Side-Chain Substitutions in a Minibinder for FliJ

The target was the flagellar export protein FliJ from Hyphomicrobiales: MTTDKTNFARLMRLQRVIKSMRERDHADAKNRVASAEKSLEDLSRMINEESAVASLFPDLLARHFEKMMAEKHIAARQEQEAADDLVREKKKLETIEGRHTAQKAQEAREAEAKSHSEAIDQRYVRPVSASSKIGGIR

The starting design was a 70-residue minibinder: MSEKERKKALADKLMAEIFKESEKAFAAIDAVEDSDDLGDDDKDEAIYDIATRFAEATQESRDILFELLA

A model of the two together, with the target as the first chain:
């Protein structure tokens, strides 16, 4: 039978792995946006610097530009979704870490209170007159 | 049943489901990390796959649970 402390520690470890996985997803999505932006910049430069080519094939270049713009917008949406997913997993990790820390702090307070109670009981069990502190619990 | 009791029962159910899946994922991750046959890049990919499966299997349960815990 596992305690809540043990379960939080394992879940916390696994939530860190999930956060790392989402960090990787987000980085990959950012790279896709950067690649799409570079492709559009390269195409725009080609159109502006080679106007004779653009005059010969205007419909083809316009359709290609529109396609690349659409691909950039899709990549940007996917990046935003990955960023939002990462934020959600970061918040979950913070929640688990807080609950784990609070659980450990509570267990420490209970262990201290039990130790004081046992120390007081030992003084009362030993019939040593007036040599021990009586009535104080910290 | 009161609202407080219903929230607790739901949280307990969600915790049990999440812990069951986490035990599988944790054991698989430990096996990958303990392997002598995998290079570091292969271990990273295996752990990423395990994390993806765990995240997908438990996403709804974890979302609801953490709303209850917030």

The site lay on FliJ's helices, where Leu11, Leu14, Val17, Ile18 and Met21 formed a nonpolar stripe bordered by Arg10, Arg13, Arg24 and Asp25, with a further stretch from Glu89 to Arg99. The binder laid two helices against it. Each mutant was compared with the best design so far, which I will call the template. All structures and outcomes were computed, so every statement about binding is a prediction rather than a measurement.

1. The F26M mutant looked like a worse binder than the template in the prediction. On the binder's first helix, Phe26 had rested against target Arg10 and Arg13. Methionine kept both and reached target Leu14, but binder Phe19 lost target Leu11. A flexible chain may have supported this region less well than a ring.

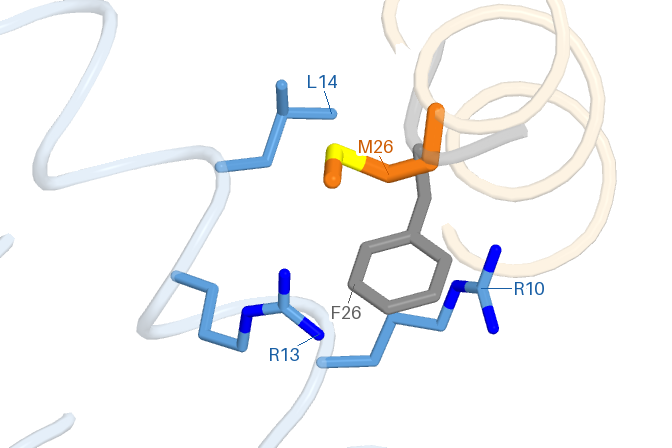
F26M beside target Arg10, Arg13 and Leu14, with the old side chain gray, the new one orange and target residues blue. Dashes in these pictures mark polar contacts in a single prediction; a bond that most other predictions lack is treated as absent in the text.

2. Built into the template, F19K greatly loosened predicted binding. Phe19, also on the binder's first helix, had packed against target Asn7 and Leu11, whereas the lysine mutant could not be placed reliably. Presumably a positive charge was a poor replacement for a ring beside leucine.

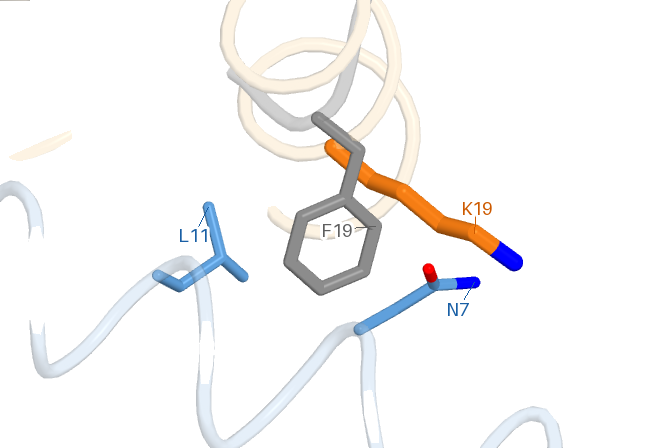
F19K with target Asn7 and Leu11.

3. The F66W substitution underperformed the template by a wide computed margin. Late in the binder's second helix, Phe66 had lain against target Lys92, Thr95 and Ile96. With tryptophan, no dependable bound arrangement emerged, perhaps because the double ring was too bulky.

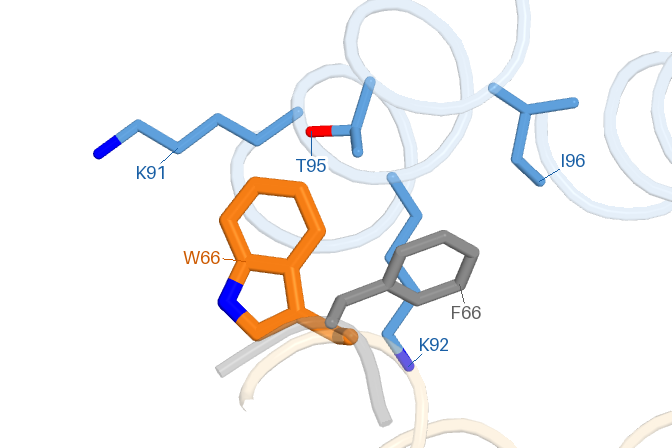
F66W with target Lys91, Lys92, Thr95 and Ile96.

4. Incorporating R62K was predicted to reduce affinity sharply. Arg62, on the binder's second helix, had formed a salt bridge with target Glu89 while leaning on the like-charged target Lys92. Lysine kept the charge, yet the mutant's position on FliJ became uncertain, suggesting that arginine's reach or broad tip mattered.

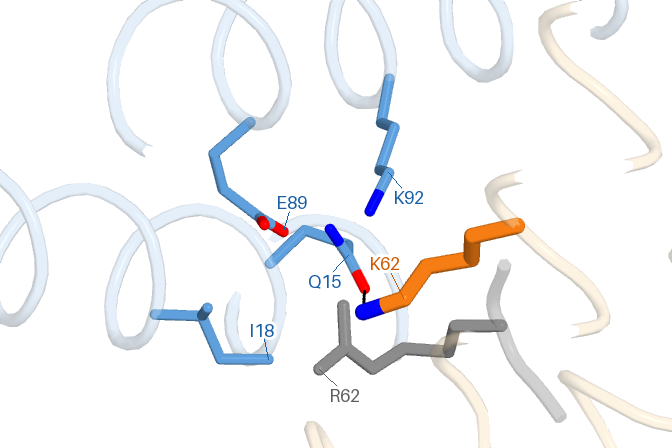
R62K with target Gln15, Ile18, Glu89 and Lys92.

5. For E23D, the prediction was better binding. On the binder's first helix, Glu23 had only grazed target Arg10, while aspartate made a salt bridge with it. The shorter side chain apparently held the same negative charge in a more useful place. This mutant became the template.

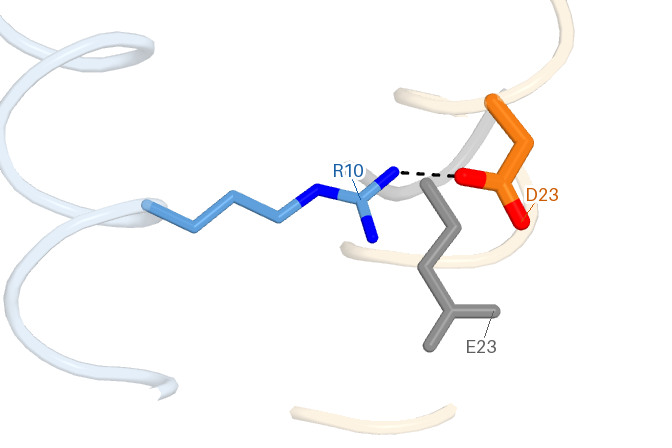
E23D with target Arg10.

6. The A51I mutant looked like a better binder than the template when modelled. Ala51, on the binder's second helix, had touched target Met21, and isoleucine added target Val17. Covering more of the nonpolar stripe probably explained the gain, and the substitution was carried forward.

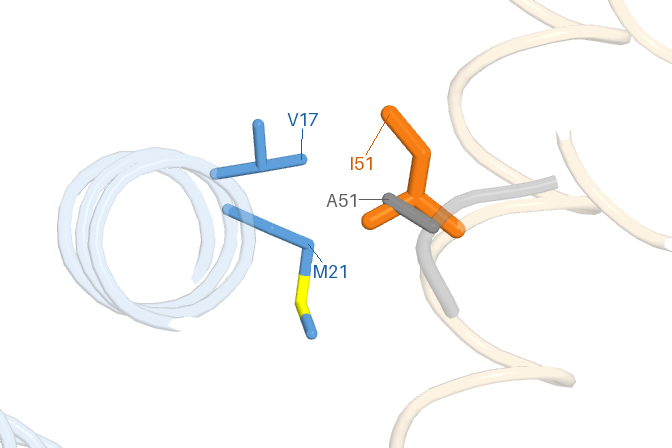
A51I with target Val17 and Met21.

7. Introduced together, T52K+F54L tightened predicted binding. On the binder's second helix, Lys52 packed against target Met21, which threonine had scarcely reached, while Leu54 kept phenylalanine's contact with target Leu14 but gave up Ile18. Elsewhere, binder Phe26 gained target Arg13 and Val17, and binder Ile51 gained target Ile18, as binder Phe19, Ser22 and Phe26 left target Leu14. The interface seemed to have resettled, and neither substitution could be credited alone. Both entered the template.

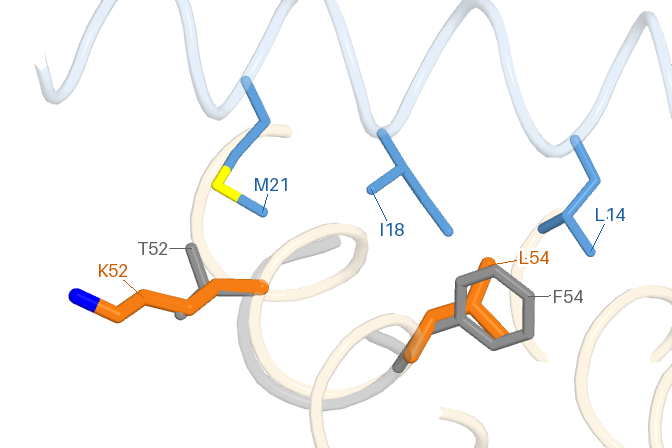
T52K+F54L with target Leu14, Ile18 and Met21.

8. The pair K52D+R62K fell short of the template in the calculation. Binder Asp52 stayed against target Met21 and added a salt bridge to target Arg22. Binder Lys62 retained the bonds to target Gln15 and Glu89 but traded packing on Ile18 for Lys92, and binder Glu45 lost its bridge to target Arg24. The earlier R62K result made lysine the likelier culprit, although the aspartate was never tested alone.

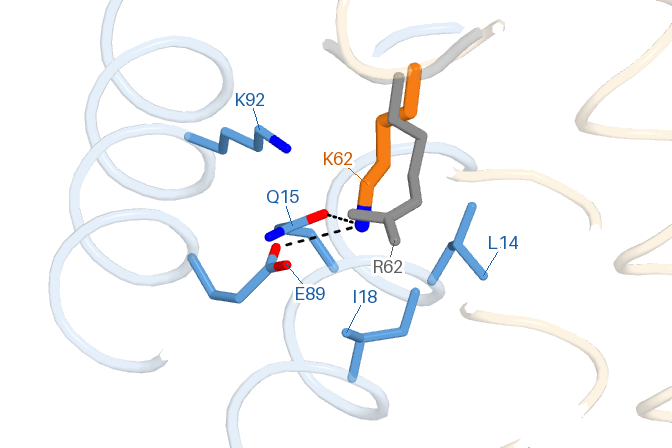
R62K with target Leu14, Gln15, Ile18, Glu89 and Lys92.

9. Incorporating F26Y left predicted affinity about the same. Binder Phe26 had packed against target Arg13 and Val17, whereas tyrosine merely brushed target Leu14. Contacts gained elsewhere, such as binder Ser22 with target Leu14, may have offset losses here and at binder Met15 and Ile51. The template kept phenylalanine.

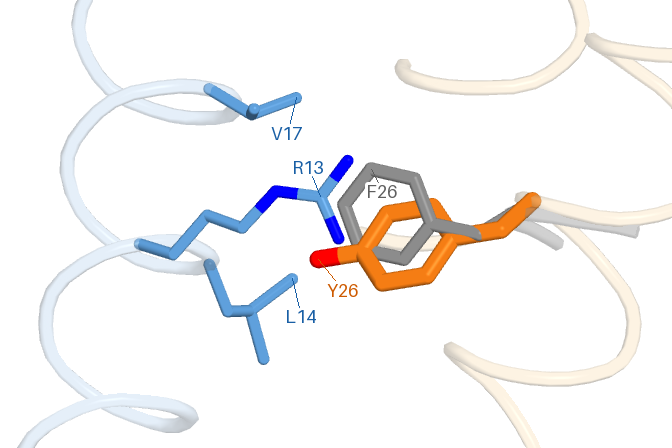
F26Y with target Arg13, Leu14 and Val17.

10. For Y48H, the computed verdict was no real difference. Like Tyr48 on the binder's second helix, histidine lay against target Met21 and Arg24 and hydrogen-bonded to Asp25. Some packing was lost, while binder Lys52 gained a salt bridge to target Asp25. Either polar ring seemed adequate, and tyrosine stayed.

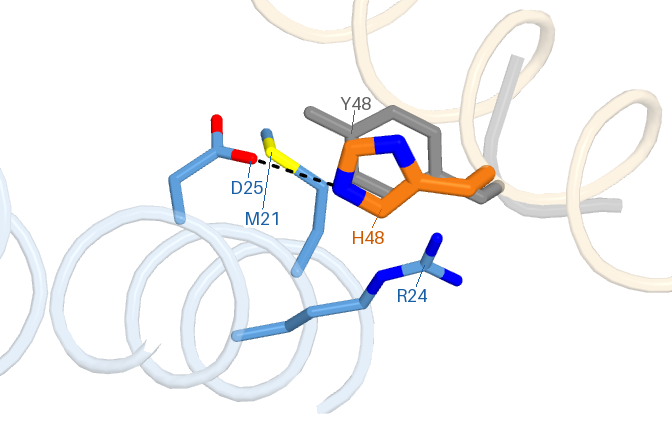
Y48H with target Met21, Arg24 and Asp25.

11. The modelled I18M mutant looked like neither a better nor a worse binder than the template. At this first-helix position, both side chains only skimmed target Leu11 and Leu14, so probably little was at stake. Binder Leu69 picked up target Met1 without evident benefit, and isoleucine remained.

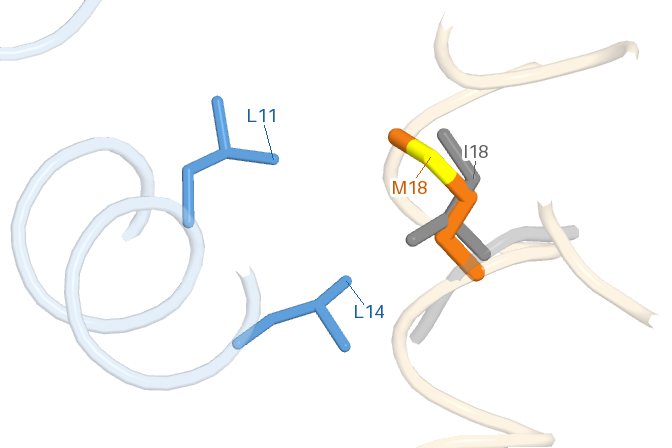
I18M with target Leu11 and Leu14.

12. Placed in the template, F19H+I51W loosened predicted binding. Binder His19 kept target Arg10 and Leu11 and hydrogen-bonded to the arginine, but lost Asn7. Binder Trp51 kept target Val17 and Met21 but lost Ile18, and binder Phe26 came away from target Arg13 and Val17. Histidine's polarity, tryptophan's bulk or both could have been responsible.

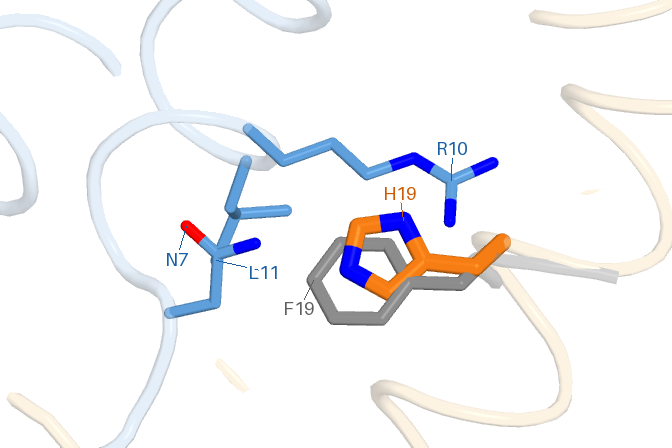
F19H with target Asn7, Arg10 and Leu11.

13. The A70N substitution roughly matched the template in predicted binding. The binder's last residue sat in a loop and hardly met target Thr95 as either alanine or asparagine. It was probably too peripheral to matter, and alanine was kept.

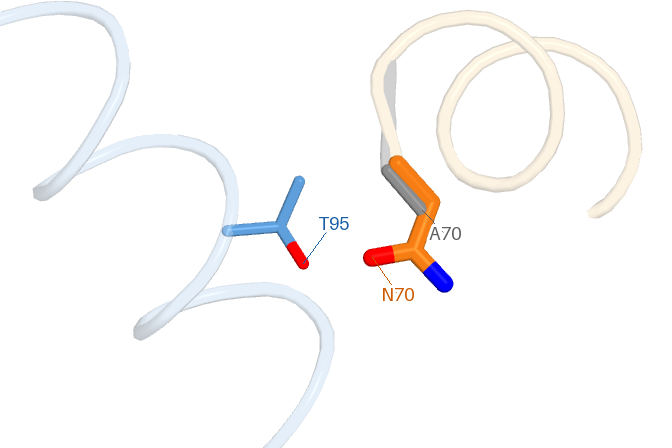
A70N with target Thr95.

14. Incorporating F66L did not appreciably alter computed affinity. Leucine preserved binder Phe66's packing against target Lys92 and Ile96 and added Thr95, while binder Lys52 lost target Met21. An aromatic ring therefore seemed dispensable here, though the template was left as it was.

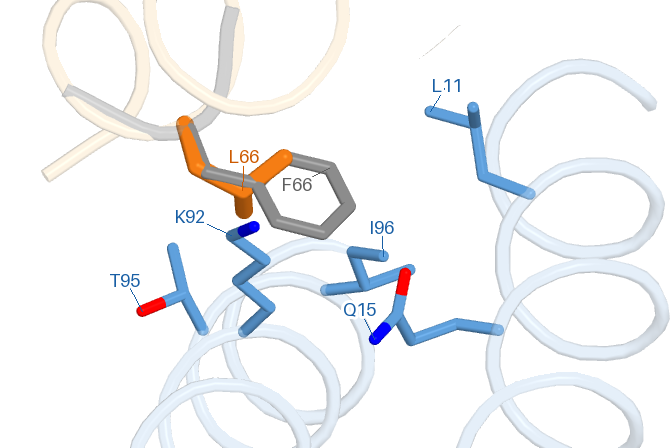
F66L with target Leu11, Gln15, Lys92, Thr95 and Ile96.

15. For S22G+I51K, the prediction was essentially no change. On the binder's first helix, Gly22, like serine, barely reached target Leu14. Binder Lys51 lost target Ile18 but hydrogen-bonded to target Ser20 and still covered Val17 and Met21, its carbon chain plausibly standing in for isoleucine. Binder Leu54 took up target Ile18, and binder Ile18 and Phe26 gained target Leu14. Neither substitution was retained.

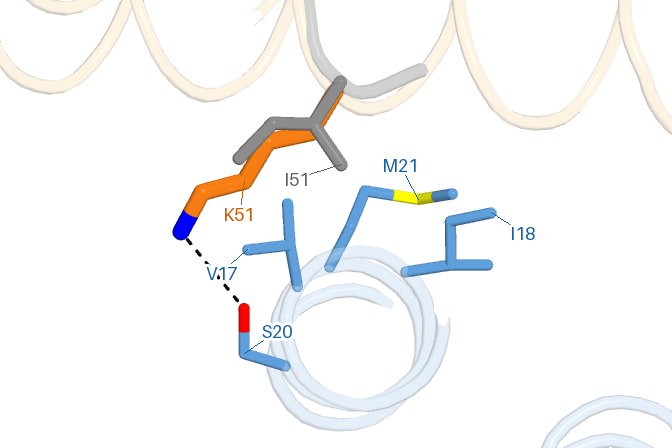
I51K with target Val17, Ile18, Ser20 and Met21.

16. The F66I mutant looked about as good a binder as the template in the prediction. Isoleucine held binder Phe66's contacts with target Lys92 and Ile96 and added Thr95, again suggesting that a medium-sized nonpolar side chain sufficed. Phenylalanine stayed.

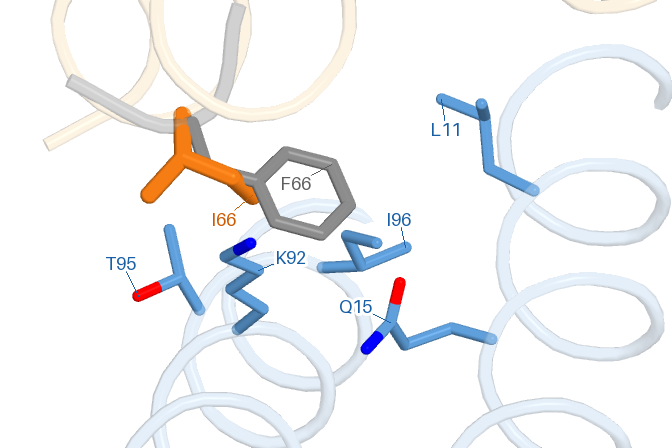
F66I with target Leu11, Gln15, Lys92, Thr95 and Ile96.

The best design overall was mutant 7, carrying E23D+A51I+T52K+F54L, which had a confidently modelled interface and was predicted to bind far better than the start: MSEKERKKALADKLMAEIFKESDKAFAAIDAVEDSDDLGDDDKDEAIYDIIKRLAEATQESRDILFELLA

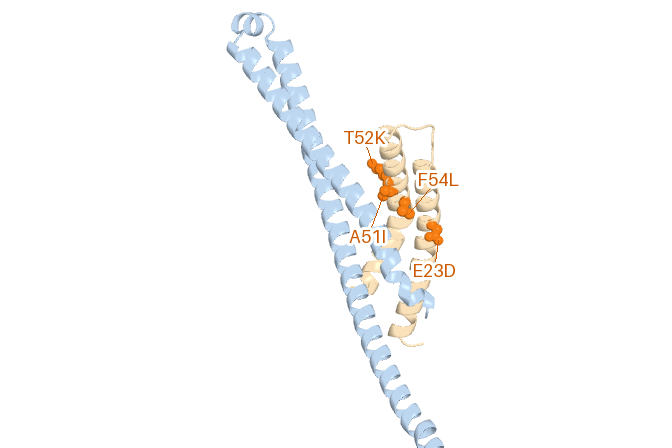
The whole final complex, with FliJ pale blue, the binder pale orange and the side chains that differ from the start as orange spheres.

So what did FliJ want from a binder? Along its nonpolar stripe, the predictions favored phenylalanine at binder position 19, an aromatic ring at 26 and more reach than alanine at 51, as isoleucine provided. Binder Lys52 and Leu54 were favored as a pair. Position 48 accepted either hydrogen-bonding ring tried, and position 66 accepted phenylalanine, leucine or isoleucine.

At the charged borders, the predictions favored binder Asp23 facing target Arg10 and binder Arg62 facing target Glu89. Binder Glu45 and Asp63 also formed salt bridges, with target Arg24 and Lys92 respectively, but were never varied. The choices to avoid in the binder, by these predictions, were lysine at 19 or 62, methionine at 26, tryptophan at 66, and histidine at 19 combined with tryptophan at 51.